The target is an NAD-binding protein from Bacteroidota, or possibly one domain of it: MKYLIIGLGNFGKTLAEELIDKGHEVIGVDNNEHIVDNIKDRISLAYILDATERSSLKALPLDEIDCAIVAIGQSMDSSLRTVAALKELSVKRIYARALDETHQSILGAMNIEKIFIPECYAARIFAEKFSSDIKRR

The starting design is an 89-residue minibinder: GLSPAERPEALPEALPRIAEEMLDSEDEDEEEAEERAFERFADAYARLAAGGRGPAEEERQRAEFERHRSGMRAGFRVVLEQVRERRRQ

The site is mostly helical and spans two stretches of the target, Met76 to Lys87 and Glu101 to Asn111. It offers a nonpolar surface (Met76, Leu80, Ala84, Ile106, Ala109, Met110) alongside polar residues such as Asp77, Arg81, Thr102 and Ser105. The binder's first helix lies along target Ser105 and Ala109, its second reaches Thr102 and Ile106, and its third bridges both stretches.

Nothing here has been tested in an assay: all structures and effects on binding are a model's predictions. Each candidate is made from, and compared with, the best design so far, called the parent.

## Candidate 1: P8N and Y45H

With P8N in helix 1 and Y45H in helix 2, predicted affinity falls. Asn8 keeps proline's backbone hydrogen bond to target Ser105, adds a side-chain bond to it and touches target Glu101. His45 still meets target Thr102 but loses tyrosine's contact with Ile106. The smaller, more polar ring may suit that surface less well, though either change could be responsible.

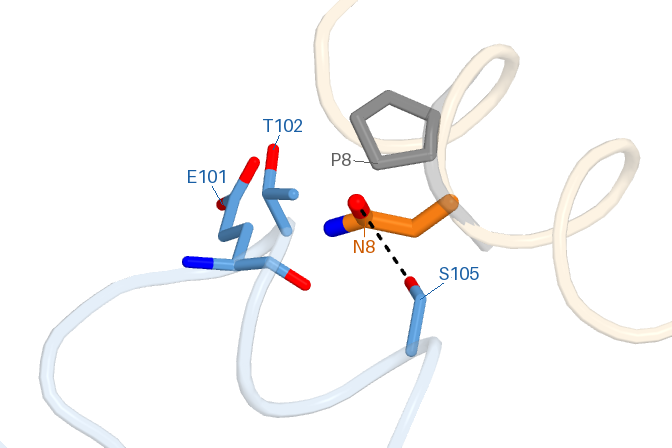
P8N beside target Glu101, Thr102 and Ser105, with the old side chain in gray, the new one in orange and target residues in blue. Here and below, any dashes link polar atoms that lie close in one sampled model; a bond that most other predictions lack is treated as absent in the text.

## Candidate 2: H68N

H68N, in helix 3, ranks better and becomes the parent. Like histidine, asparagine rests against target Met76 and Asp77, but it also forms a hydrogen bond to the Asp77 backbone. Its short amide appears well placed to reach the main chain, which probably explains the gain.

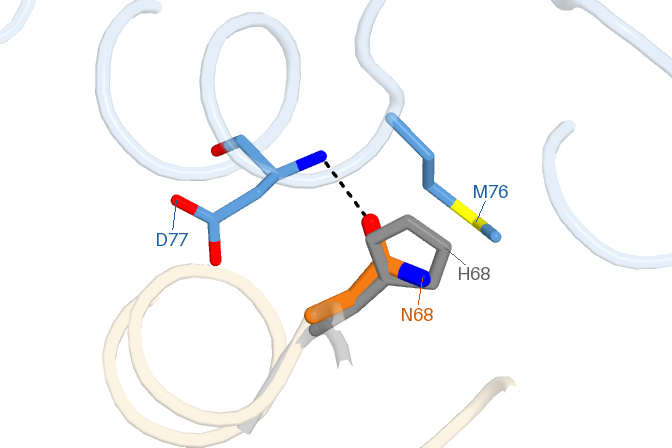
H68N with target Met76 and Asp77.

## Candidate 3: P8Q

P8Q leaves computed binding about the same and is not kept. In the parent, Pro8 touches target Thr102 and makes a backbone hydrogen bond to Ser105, whereas glutamine finds no lasting contact. These interactions at the start of helix 1 seem to contribute little.

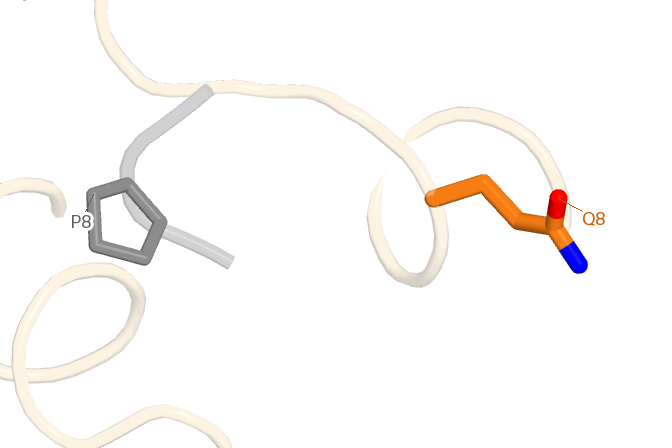
P8Q, with the old binder laid onto the new pose and no target residue near enough to draw.

## Candidate 4: N68R

N68R is predicted to be damaging, so Asn68 stays. Arginine still lies against target Met76 and Asp77, but the hydrogen bond to the Asp77 backbone disappears. A positive charge might seem a natural partner for aspartate, yet no salt bridge appears, suggesting that geometry matters more than charge here.

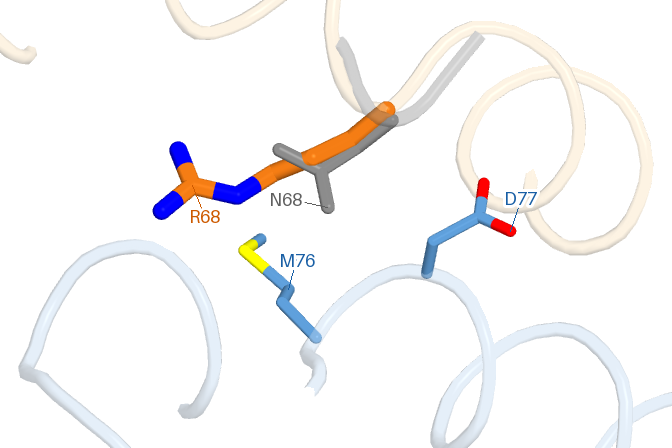
N68R with target Met76 and Asp77.

## Candidate 5: E9L and V78I

Together, E9L and V78I rank level with the parent, which stands. Leucine removes the like-charge pairing of binder Glu9 with target Glu101 but makes no stable contact itself. In helix 3, Ile78 meets target Ala84, Lys87 and Met110 just as valine does. Unless the effects cancel, the repulsion is minor and there is room for a slightly larger residue at 78.

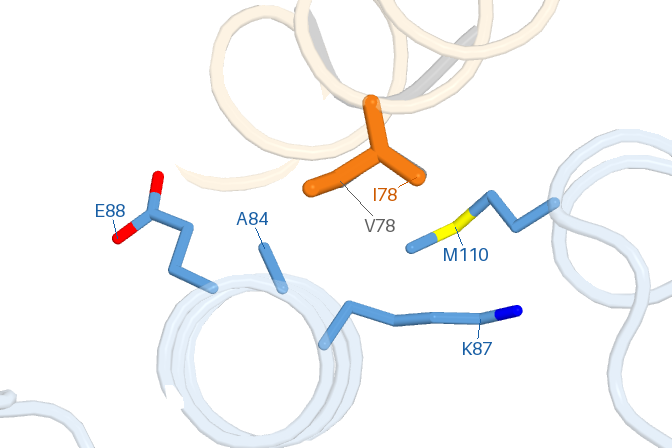
V78I among target Ala84, Lys87, Glu88 and Met110.

## Candidate 6: R69H

Predicted affinity holds steady with R69H, and the change is dropped. Arginine and histidine both only graze target Asp77, so this helix 3 position probably lies too far to the side to matter much.

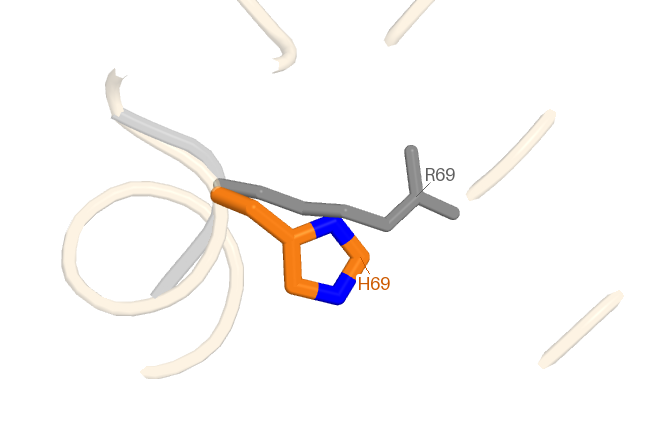
R69H, with no target residue close enough to show.

## Candidate 7: N68Y

Computed binding goes down with N68Y. Tyrosine preserves the contacts with target Met76 and Asp77 but not the hydrogen bond to the Asp77 backbone. Histidine, arginine and tyrosine all lack that bond and all trail asparagine, which strengthens the case for keeping the short amide.

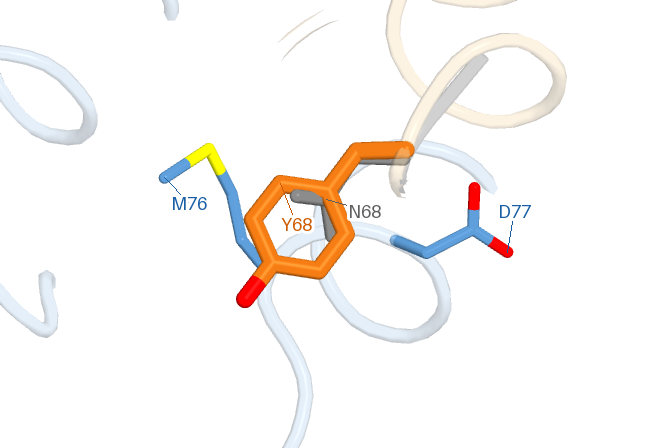
N68Y beside target Met76 and Asp77.

## Candidate 8: G71S and V78A

The pair G71S and V78A, both in helix 3, ranks far worse. The binder cannot be placed reliably, so only the parent's contacts offer clues. There, Gly71 makes a backbone hydrogen bond to target Asp77, an approach that even serine might crowd. Alanine at 78 would also cover less of target Ala84, Lys87 and Met110 than valine does. Either effect, or both, could account for the loss.

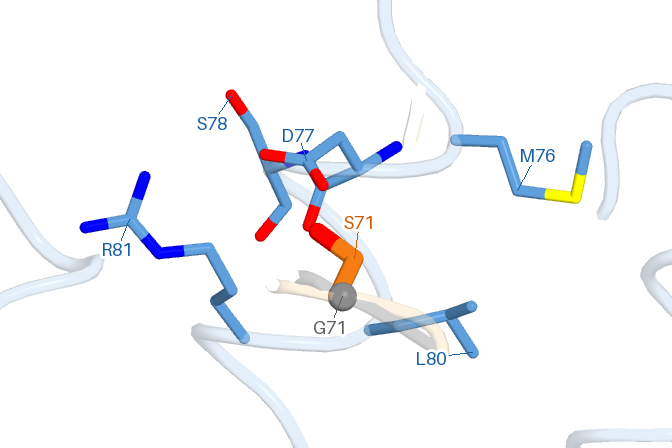
G71S laid onto the parent's pose, with target Met76, Asp77, Ser78, Leu80 and Arg81.

## Candidate 9: A49L

A49L, in helix 2, is predicted to be tolerated but brings no gain and is not adopted. Leucine touches target Thr102 as alanine does, and its extra bulk finds no new partner. Binder Tyr45 loses contact with target Ile106 at no evident cost, so that loss alone may not explain candidate 1.

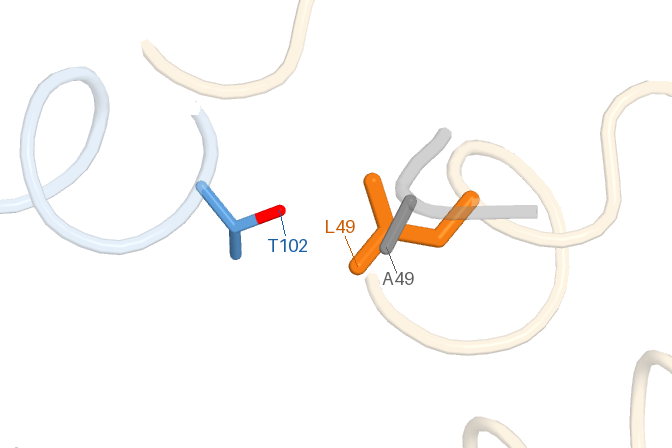
A49L next to target Thr102.

## Candidate 10: P8I and L15P

Predicted affinity is lower with P8I and L15P. Ile8 only brushes target Ser105, without the backbone hydrogen bond, while Pro15 retains leucine's contact with target Ala109. Binder Leu11 and Pro12 both come away from Ser105, although Pro16 and Phe41 gain contacts nearby. Proline cannot donate a helical hydrogen bond, so a new one beside Pro16 may distort helix 1, but its effect is not isolated.

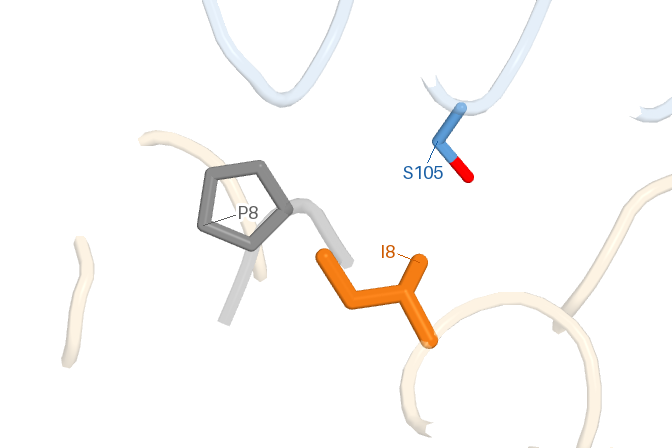
P8I near target Ser105, with the old binder laid onto the new pose.

## Candidate 11: M72Y

M72Y, in helix 3, ranks worse than the parent. Tyrosine meets the same nonpolar target residues as methionine: Met76, Leu80 and Ile106. Around it, binder Phe41 replaces Tyr45 against Ile106, and binder Pro8 loses its bond to target Ser105. A rigid ring with a polar tip may fit this patch less comfortably than a flexible chain.

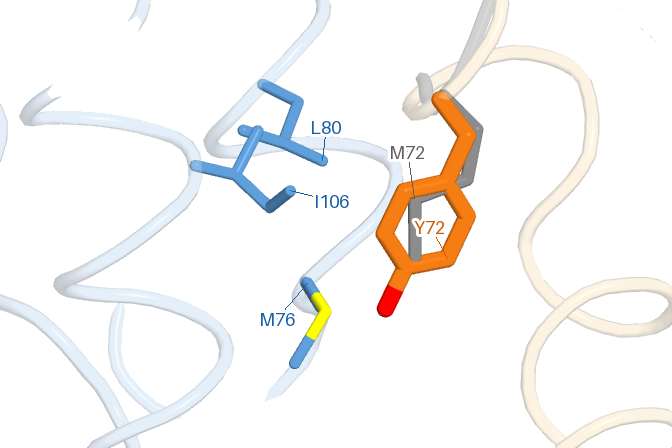
M72Y against target Met76, Leu80 and Ile106.

## Candidate 12: F41I and G71H

Combining F41I with G71H sends computed binding sharply down. No trustworthy model of the complex emerges. In the parent, Phe41 of helix 2 only skims target Ile106, while Gly71 sits close enough for its backbone to bond to target Asp77. Both candidates that replace this glycine fare very badly, which points to a lack of room, though each carries a second change.

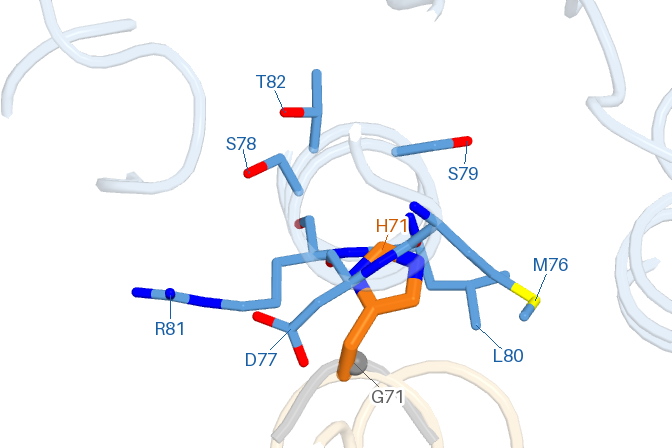
G71H laid onto the parent's pose, with target Met76 through Thr82.

## Candidate 13: R67F

R67F makes no real difference to predicted affinity, and the parent is retained. Either side chain has only a glancing contact with target Asp77. An aromatic ring on this part of helix 3 apparently has no target surface to cover.

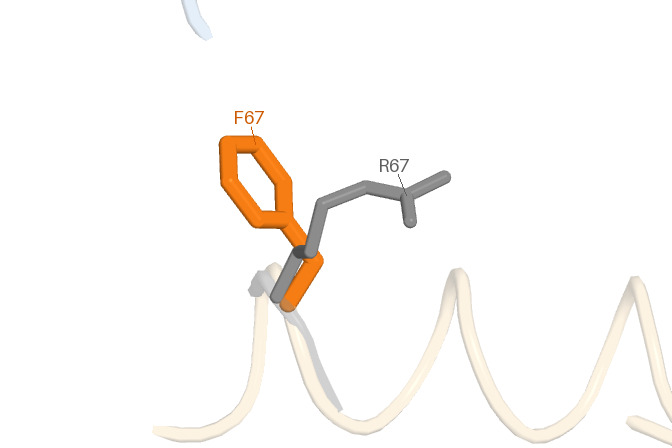
R67F, with no target residue within drawing range.

## Candidate 14: P12K and G75A

Predicted affinity rises with P12K and G75A, and both pass into the new parent. Lys12 keeps proline's contact with target Ser105 and trades Ala109 for Gly108, with no salt bridge. Ala75 sets a methyl group against target Met110, which glycine hardly reaches. Better nonpolar packing may help, and both new residues favor helices more than those they replace, but the credit cannot be divided.

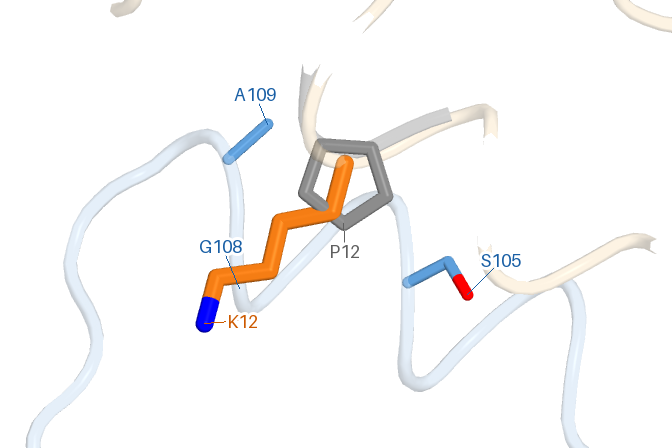
P12K with target Ser105, Gly108 and Ala109.

## Candidate 15: L15M and P16I

L15M with P16I ranks about the same as the new parent, and neither is kept. Met15 reaches target Ile106 as well as Ala109, while Ile16 gives up proline's faint contact with Ala109. Binder Leu11 and Lys12 also shift their contacts, so helix 1 seems able to settle in several comparable ways.

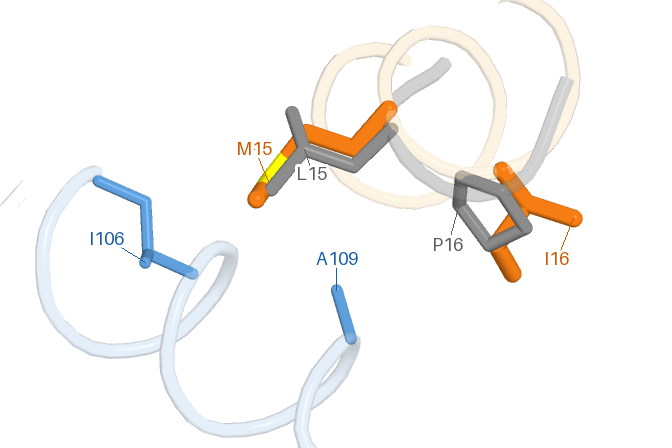
L15M and P16I near target Ile106 and Ala109.

## Candidate 16: P8I and Y45F

Computed binding is essentially unchanged by P8I and Y45F, so the parent stays. Ile8 keeps the backbone hydrogen bond to target Ser105 and leans on Glu101 and Ser105, while binder Arg7 gains a salt bridge to Glu101. These additions bring no net benefit. Phe45 matches tyrosine's contacts with target Thr102 and Ile106, suggesting that the hydroxyl is dispensable.

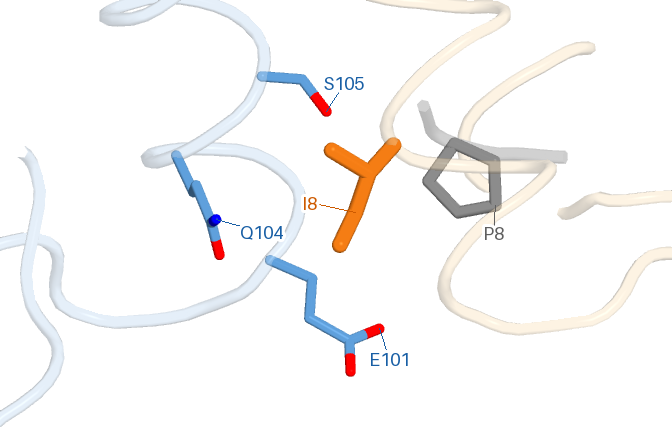
P8I with target Glu101, Gln104 and Ser105, the old binder laid onto the new pose.

## Candidate 17: M72L

M72L is predicted to be tolerated, with no advantage to carry forward. Leucine holds on to target Met76 and Leu80 but no longer reaches Ile106, and binder Tyr45 picks up a contact with Met76. Set beside M72Y, this suggests that the patch prefers an aliphatic side chain of moderate size.

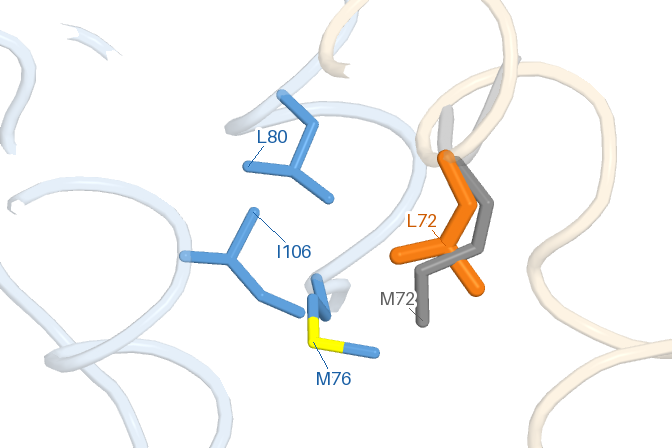
M72L with target Met76, Leu80 and Ile106.

## Candidate 18: P4A

With P4A, the ranking hardly moves and the parent remains. The position lies in a loop near the binder's N-terminus, where neither proline nor alanine has a consistent contact with the target.

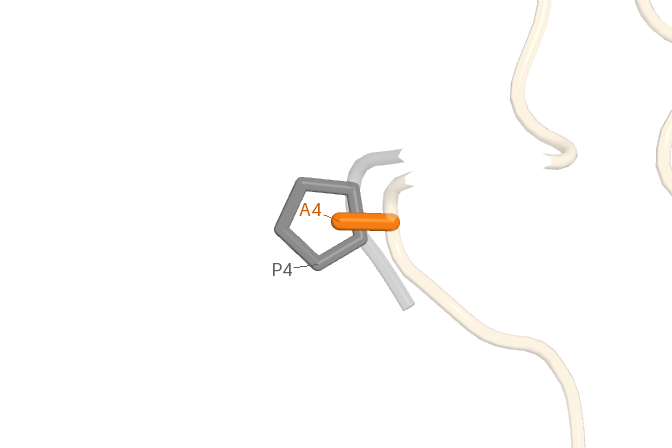
P4A, with no target residue near enough to appear.

## The final design and what the predictions favor

The best design is candidate 14, which carries P12K, H68N and G75A, ranks far better than the start and has a confidently predicted interface: GLSPAERPEALKEALPRIAEEMLDSEDEDEEEAEERAFERFADAYARLAAGGRGPAEEERQRAEFERNRSGMRAAFRVVLEQVRERRRQ

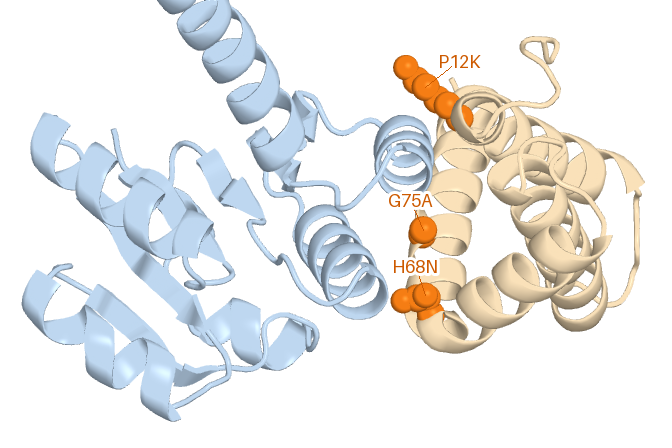
The final complex, with the target in pale blue, the binder in pale orange and the side chains changed by P12K, H68N and G75A as orange spheres.

In the predictions, binder helix 3 carries most of the interface. The clearest preference is for asparagine at 68, hydrogen-bonded to the backbone of target Asp77. Position 72 favors methionine or leucine against target Met76 and Leu80. Paired changes give less certain support to glycine at 71, alanine at 75 against target Met110, and valine or isoleucine at 78. Binder Ala74, Val79 and Gln82 also meet the target, but alternatives there are untested.

On the other helices, the predictions support tyrosine or phenylalanine at 45, over target Thr102 and Ile106, and leucine or methionine at 15, against target Ala109. Lysine at 12 is favored in combination with Ala75. Binder positions 4, 8, 9, 16, 49, 67 and 69 appear permissive, and added contacts do not by themselves raise predicted affinity.

The predictions argue against histidine, arginine or tyrosine at 68 and tyrosine at 72. On the weaker evidence of paired changes, they also discourage any side chain at 71, alanine at 78, isoleucine at 41, histidine at 45 and proline at 15.